# Minibinder mutants against a Burkholderiales XRE-family regulator

The target was a putative transcriptional regulator of the XRE family from Burkholderiales. The site lay at its N-terminus, where a short stretch of hydrophobic and small polar residues led into a helix rich in charged side chains.

Target sequence: MSTFSLALPDEICRELGQRVHDRRVGMNLPASELAARIGVSHRTVLRFEATGKCTLDTFVKILEALGAIEDLQPVLAAPVQSVAEMRERATASTRKRAYRKRTNP

Starting binder sequence: SREEFGIVLRVAEMYAEKFRKGLSKKKFRAITKKMIRQLEFIESQVEASSAEHAAEAASLLAKVKKPGISYKELAKANDDTIRLLERILAA

Computed backbone of the complex, before any changes:
């Protein structure tokens, strides 16, 4: 996940297209059947898998059809402060352990 | 991790395609910045396990950071980054 910061938007889109392809194939789901389920042409699905380009609406429908809609939930969600980062609690127990990343969602 | 190196390799391969087609000045600068981050990542990820790969990443990083790097030089550094990643993933 952190490696997306090493890429430009075009490369991220193409990576997502590849991930959709891999997941669909892993489910034994033909691209034509995915397209039919979400109301787009077969070519639209193939183009997305190759380039990562489609409307946002189509992308959300693809995620839903592949059982991956939950992965979209945290995208652009408001930041959640951890208990360890709360000002009043951090005074007594700050830095009790080595910490590389915020935890406790 | 192997997955992270795989992603960076695929991105570098996309850059090689873009270098062959030609880049605007704006895209050239944006890709340069991303290549710097990629090489810093590669170096940090292999530092403890392969001094040779870390030194190769550091050498490429120094080349990419050179002020006034040419289009041809950046494209070659990208090709060399691809080869380095291929060797890392083969190990």
């Amino acid at each position: 996940m952190s490696t997306f910061s090493l890429a430009l938007p075009d490369e991220i889109c193409r990576e997502l297209g590849q991930r959709v392809h891999d997941r669909r194939v892993g489910m034994n789901l033909p691209a034509s059947e995915l397209a039919a389920r979400i109301g787009v042409s077969h070519r639209t699905v193939l183009r997305f898998e190759a380039t990562g380009k489609c409307t946002l609406d189509t992308f959300v429908k693809i995620l839903e059809a592949l059982g991956a809609i939950e992965d979209l939930q945290p995208v652009l969600a408001a930041p959640v402060q951890s208990v360890a980062e709360m000002r009043e609690r951090a005074t007594a127990s700050t830095r009790k352990r080595a910490y590389r990343k915020r935890t406790n969602p | 991790s192997r997955e992270e190196f795989g992603i960076v390799l695929r991105v570098a391969e996309m850059y090689a395609e873009k270098f062959r087609k030609g880049l605007s000045k704006k895209k050239f600068r944006a890709i340069t910045k991303k290549m710097i981050r990629q090489l810093e990542f590669i170096e940090s990820q292999v530092e403890a396990s392969s001094a040779e790969h870390a030194a190769e990443a550091a050498s490429l990083l120094a080349k990419v950071k050179k002020p006034g790097i040419s289009y041809k030089e950046l494209a070659k550094a990208n090709d060399d980054t691809i080869r380095l990643l291929e060797r890392i993933l083969a190990a």

The 91-residue binder met the site with its first two helices. Helix 1 ran past target T3 and A7 and the charged residues D10, E11, R14 and E15, while helix 2 lay against target T3 and S5 through L8. All structures and binding effects described here were model predictions, and experiments might show something different. Each mutant was made from, and compared with, the baseline, meaning the best design up to that point.

## Contacts along helices 1 and 2

The first mutation, A30F, replaced a helix 2 alanine that rested against target L8. The mutant ranked worse than the starting design. It could not be placed on the target with confidence, so the ring's contacts were unknown, but there may have been little room beside L8.

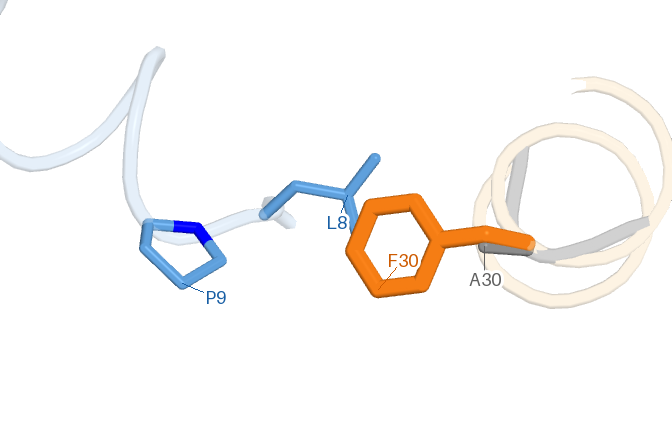
A30F laid onto the baseline pose, with the old side chain in gray, the new one in orange, and target L8 and P9 in blue. Only one of the repeated predictions is pictured each time, with dashes for its possible hydrogen bonds; the description keeps to bonds found in a majority of the models.

On helix 1, R10K exchanged the arginine that formed a salt bridge with target E15 for a lysine. This was expected to reduce affinity, and no reliable binding geometry emerged. Positive charge alone was apparently not enough, perhaps because arginine reaches farther and can offer a carboxylate a pair of hydrogen bonds.

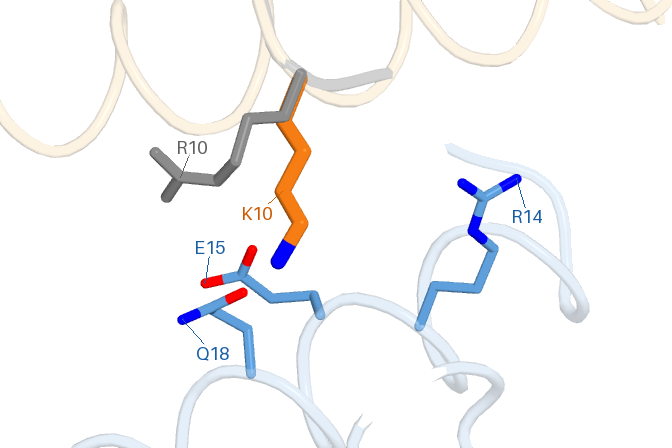
R10K laid onto the baseline pose, with target R14, E15 and Q18.

E4W put a tryptophan near the start of helix 1, where the glutamate had leaned on target T3. It ranked worse. The predicted complex was too uncertain to show why, though a bulky indole may have been a poor match for a small polar partner on a loop.

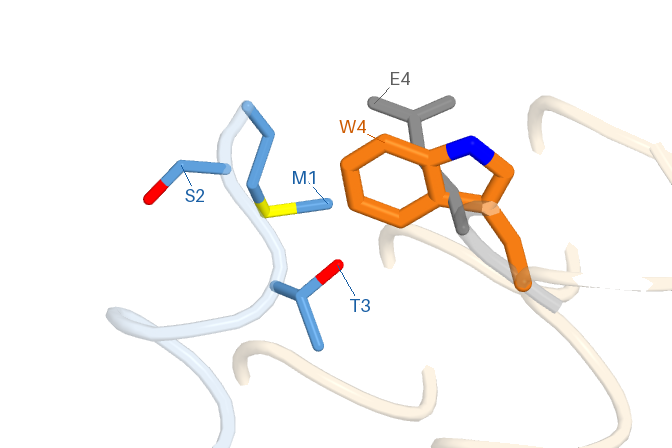
E4W beside target M1, S2 and T3.

A30L offered target L8 a leucine in place of the alanine it had touched. Affinity was expected to fall, and the binder's placement was again uncertain. Since aromatic and aliphatic replacements had both lost, size seemed a likelier problem than shape.

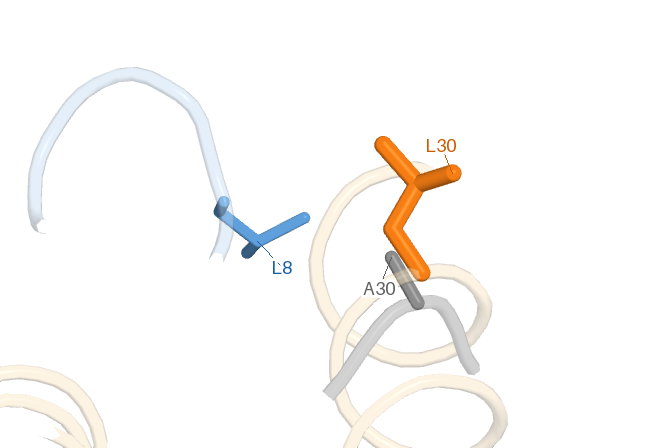
A30L beside target L8.

Binder K34 hydrogen-bonded to the backbone of target S5 and lay along L6, A7 and L8. The K34R mutant ranked worse, with no dependable pose to inspect. Lysine's slim chain and compact charged tip may have fitted this stretch in a way that the broader guanidinium group could not.

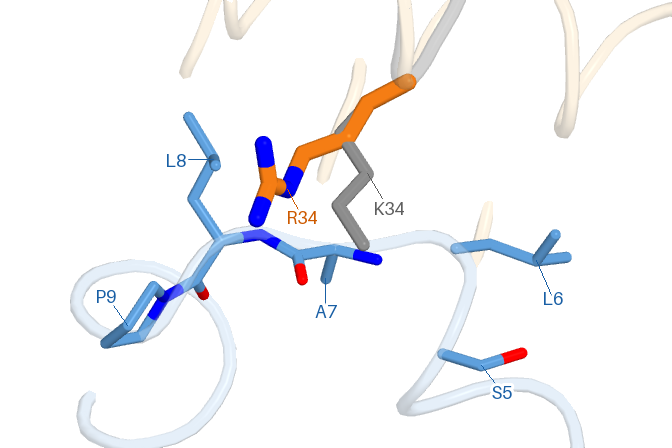
K34R laid onto the baseline pose, with target S5 through P9.

M14Y changed the helix 1 methionine that lay against target E11 and R14. The tyrosine was expected to reduce affinity, and its contacts could not be established. A flexible methionine can mould itself to the carbon stems of charged side chains, which a rigid ring plausibly did less well. The starting design remained the baseline.

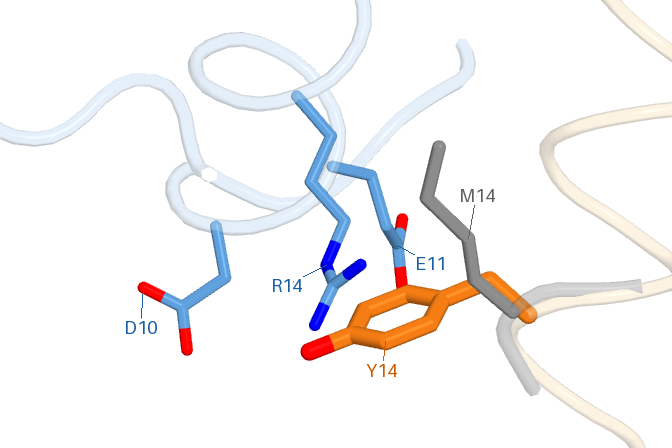
M14Y with target D10, E11 and R14.

## Beside target L6 and E15

R37A trimmed a helix 2 arginine that only grazed target L6. The mutant ranked better and became the baseline. The alanine was just as marginal a contact, but elsewhere binder K18 gained a salt bridge with target E11. The local contacts did not explain the result; removing a long charged side chain may have let the helices settle differently.

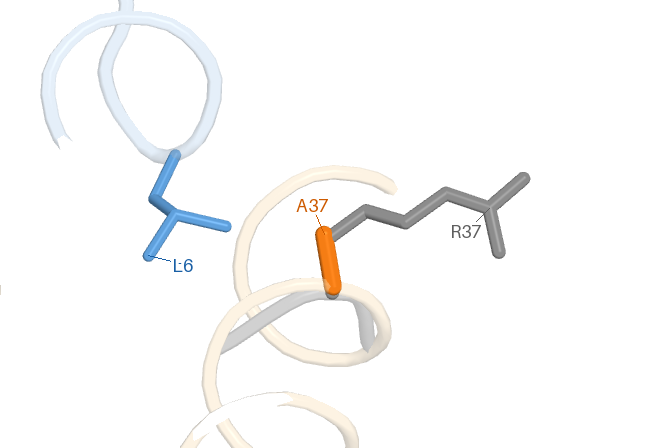
R37A near target L6.

With R37A in place, R10Y substituted tyrosine for the arginine paired with target E15. It ranked far worse and gave no trustworthy complex. A neutral ring could not form the salt bridge, which supported the inference that this position needed arginine's charge as well as its geometry.

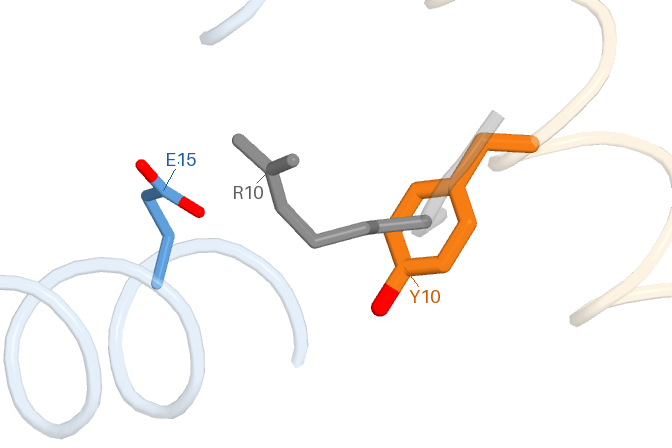
R10Y near target E15.

K34N shortened the lysine that reached across target L6, A7 and L8 to the S5 backbone. A large reduction in affinity was expected, and the binding mode was left unresolved. Asparagine can donate hydrogen bonds, but it probably lacked the length to make this one while also covering the hydrophobic residues.

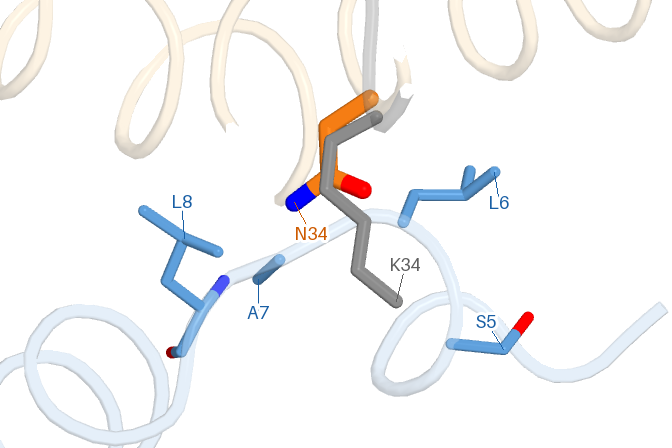
K34N with target S5, L6, A7 and L8.

## Helix 1 around target A7 and E11

I7F introduced an aromatic ring where the baseline's isoleucine made only glancing contact with target T3, E15 and R19. This mutant ranked far better, and the mutation was carried forward with R37A. The phenylalanine packed against target T3, F4, A7 and E15, apparently filling a space between the N-terminal stretch and the charged helix. The gain came despite the loss of the salt bridge between binder K18 and target E11.

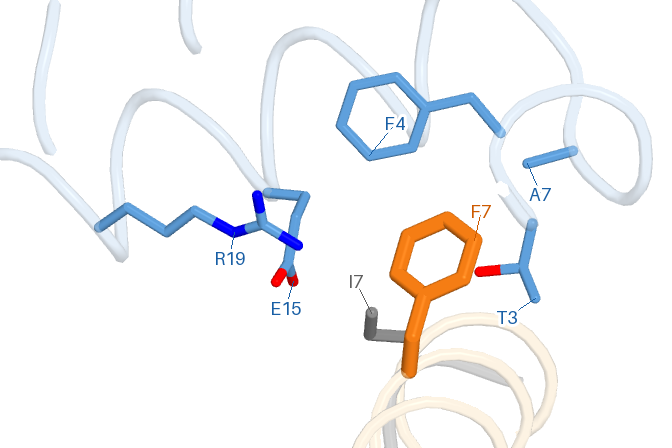
I7F among target T3, F4, A7, E15 and R19.

Binder Y15 rested on target E11 and hydrogen-bonded to it. Y15R was expected to enhance affinity and joined the baseline. The arginine still lay against E11, now forming a salt bridge, and it also hydrogen-bonded to the backbone of target L6, a bond that binder Q38 lost. Further salt bridges appeared from binder K18 to target E11 and from binder K27 to target D10. Better charge pairing with this acidic patch was the likely benefit.

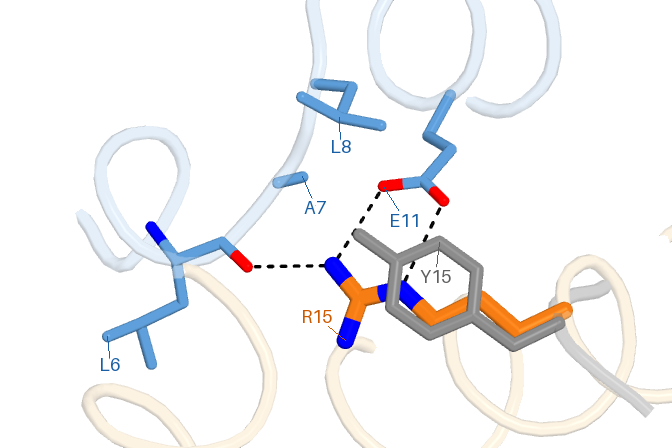
Y15R with target L6, A7, L8 and E11.

V11E placed a carboxylate where the binder's valine sat against target A7. The mutant ranked far worse, and its position on the target was uncertain. Burying a charge against an alanine would be costly, and the target's own E11 nearby may have added repulsion.

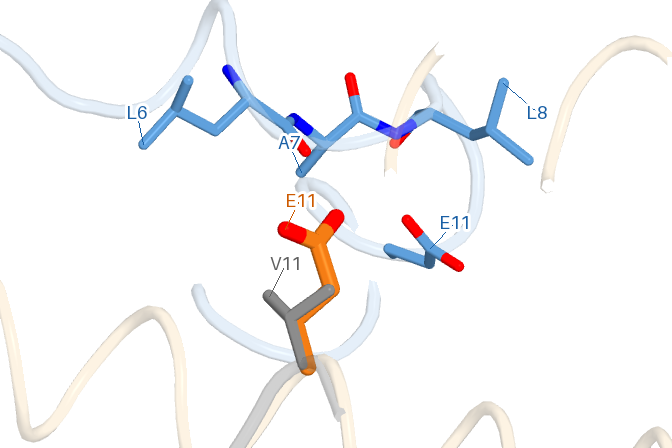
V11E laid onto the baseline pose, with target L6, A7, L8 and E11.

## Charged residues on the flanks

K33R altered a helix 2 lysine that had no consistent contact with the target. The ranking was essentially unchanged, and the mutation was not kept. The arginine found no lasting partner either, as seemed reasonable for a conservative swap outside the interface.

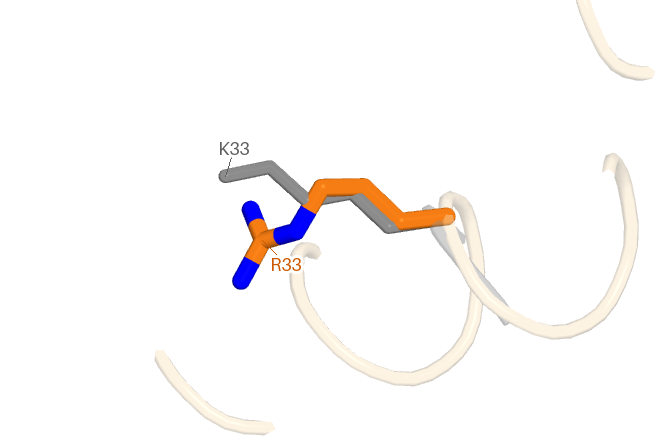
K33R, with no target residue close enough to be drawn.

R10E reversed the charge of the arginine that paired with target E15 but also sat near the positive target R19. It ranked worse. The glutamate made no stable contact, not even with R19, although binder F41 picked up a contact with target M1. The bridge to E15 was probably worth more than any relief from repulsion.

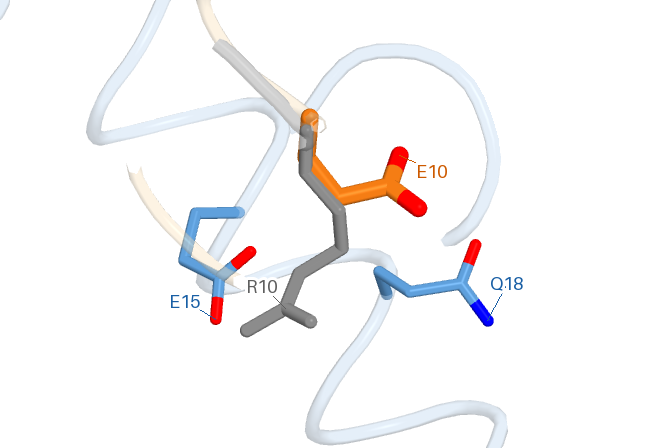
R10E near target E15 and Q18.

## From target F4 to the acidic patch

F7Q put a polar amide in place of the ring that lay against target T3, F4, A7 and E15. The change was expected to reduce affinity. Glutamine kept the contacts with F4 and E15 but lost those with T3 and A7, suggesting that it filled the space less completely.

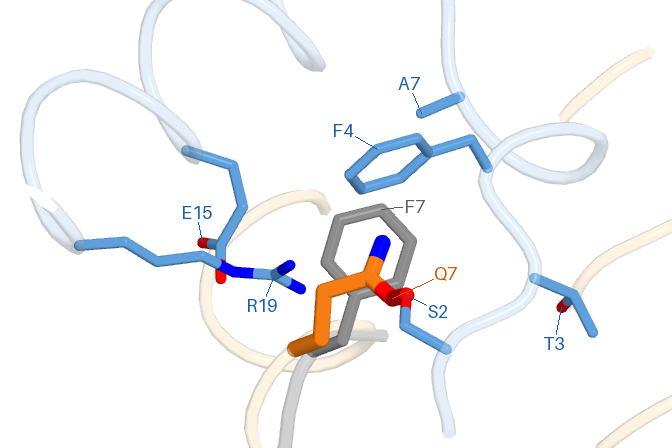
F7Q among target S2, T3, F4, A7, E15 and R19.

F7W enlarged the same ring between target T3, F4, A7 and E15. This mutant also ranked worse. Tryptophan hydrogen-bonded to both the side chain and the backbone of target T3 and packed against F4, A7, I12 and E15, while binder K27 lost its salt bridge with target D10. Such extensive contacts did not readily explain the result, though accommodating the indole may have shifted the binder at a cost elsewhere.

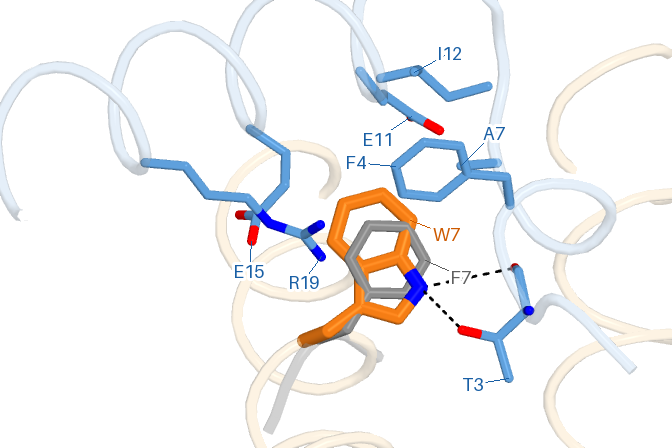
F7W among target T3, F4, A7, E11, I12, E15 and R19.

On helix 2, K34D replaced the lysine that bonded to the target S5 backbone and covered L6, A7 and L8. Lower affinity was expected. The aspartate made no such hydrogen bond and only brushed those residues. Together with the arginine and asparagine mutants, this suggested that both lysine's reach and the shape of its tip mattered.

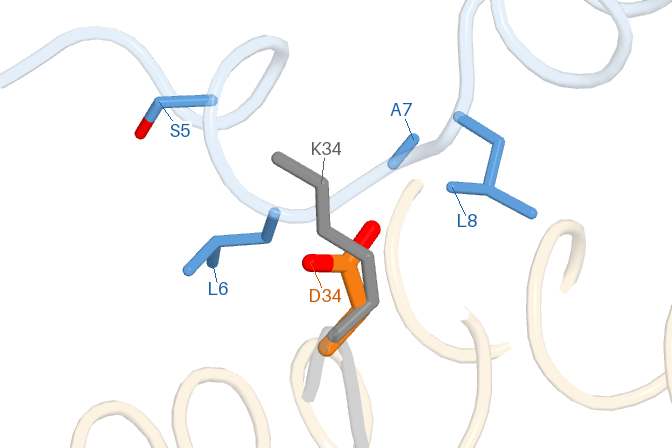
K34D with target S5, L6, A7 and L8.

K18S removed the helix 1 lysine that formed salt bridges with target D10 and E11. It ranked about the same, and the baseline kept its lysine. The serine had no persistent contact, while binder K27 came to rest on target L8. The lost bridges may have been dispensable because binder R15 and K27 already paired with the same acids.

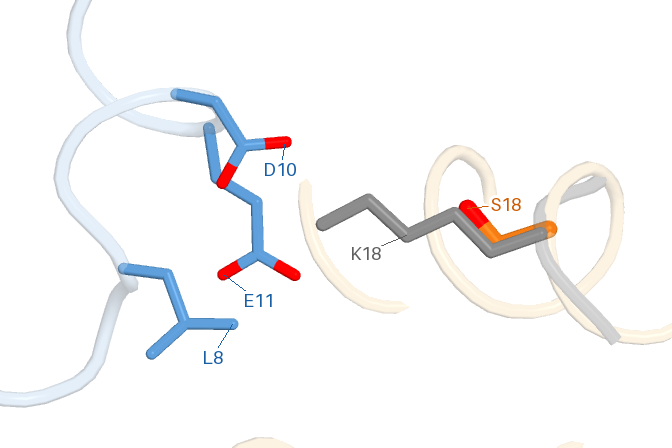
K18S near target L8, D10 and E11.

F7R brought a positive charge to the spot where phenylalanine touched target T3, F4, A7 and E15. It was expected to reduce affinity sharply. The arginine hydrogen-bonded to T3 but lost the ring's packing and came close to target R19, which binder R10 no longer approached. Lost packing and like-charge repulsion probably both contributed.

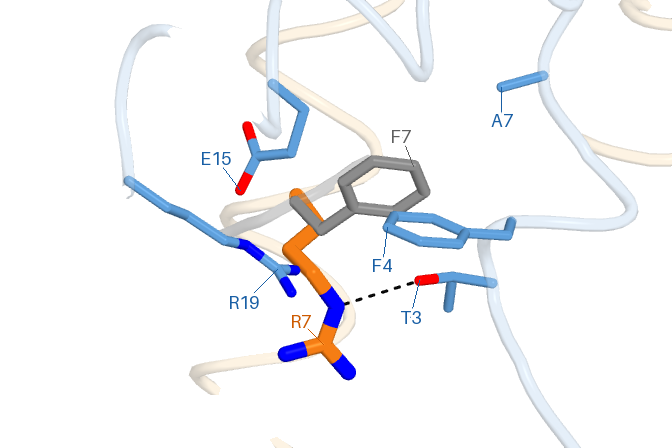
F7R among target T3, F4, A7, E15 and R19.

## The interface as a whole

The best design carried I7F + Y15R + R37A. It ranked far better than the starting binder, and its interface was predicted with confidence.

Final binder sequence: SREEFGFVLRVAEMRAEKFRKGLSKKKFRAITKKMIAQLEFIESQVEASSAEHAAEAASLLAKVKKPGISYKELAKANDDTIRLLERILAA

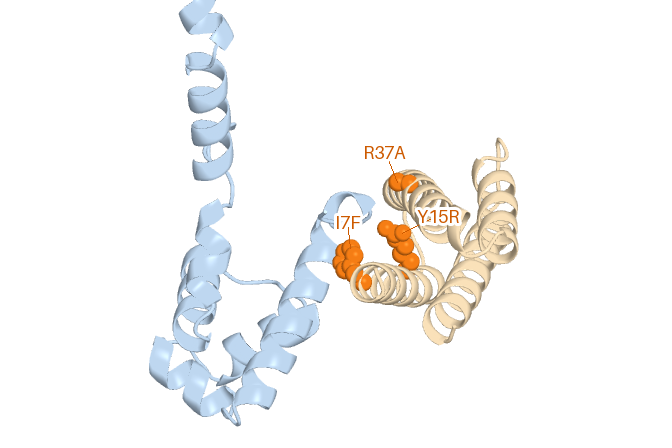
The final complex, with the target in pale blue, the binder in pale orange, and the side chains of I7F + Y15R + R37A as orange spheres.

The predictions favored a closely fitted hydrophobic centre bordered by complementary charges. At binder position 7 they preferred phenylalanine, packed against target T3, F4, A7 and E15, over isoleucine, glutamine, tryptophan or arginine. Nearby, they favored valine over an acid at position 11, facing target A7, and flexible methionine over tyrosine at position 14. For the target's acidic residues, arginine was the preferred partner both at binder position 10, facing E15, and at position 15, facing E11 and the L6 backbone.

On helix 2, the predictions favored lysine at position 34 to span target S5 through L8, and alanine at positions 30 and 37. Binder I31 against target L8, F41 against target T3 and L6, and E17 paired with target R14 completed the modelled interface, but were never varied. Binder positions 18 and 33 tolerated the one substitution tried at each.

The changes to avoid, by these predictions, were added bulk at binder positions 4 and 30, a positive charge at 7, a negative charge at 11, and replacement of R10 or K34, even by a residue of the same charge.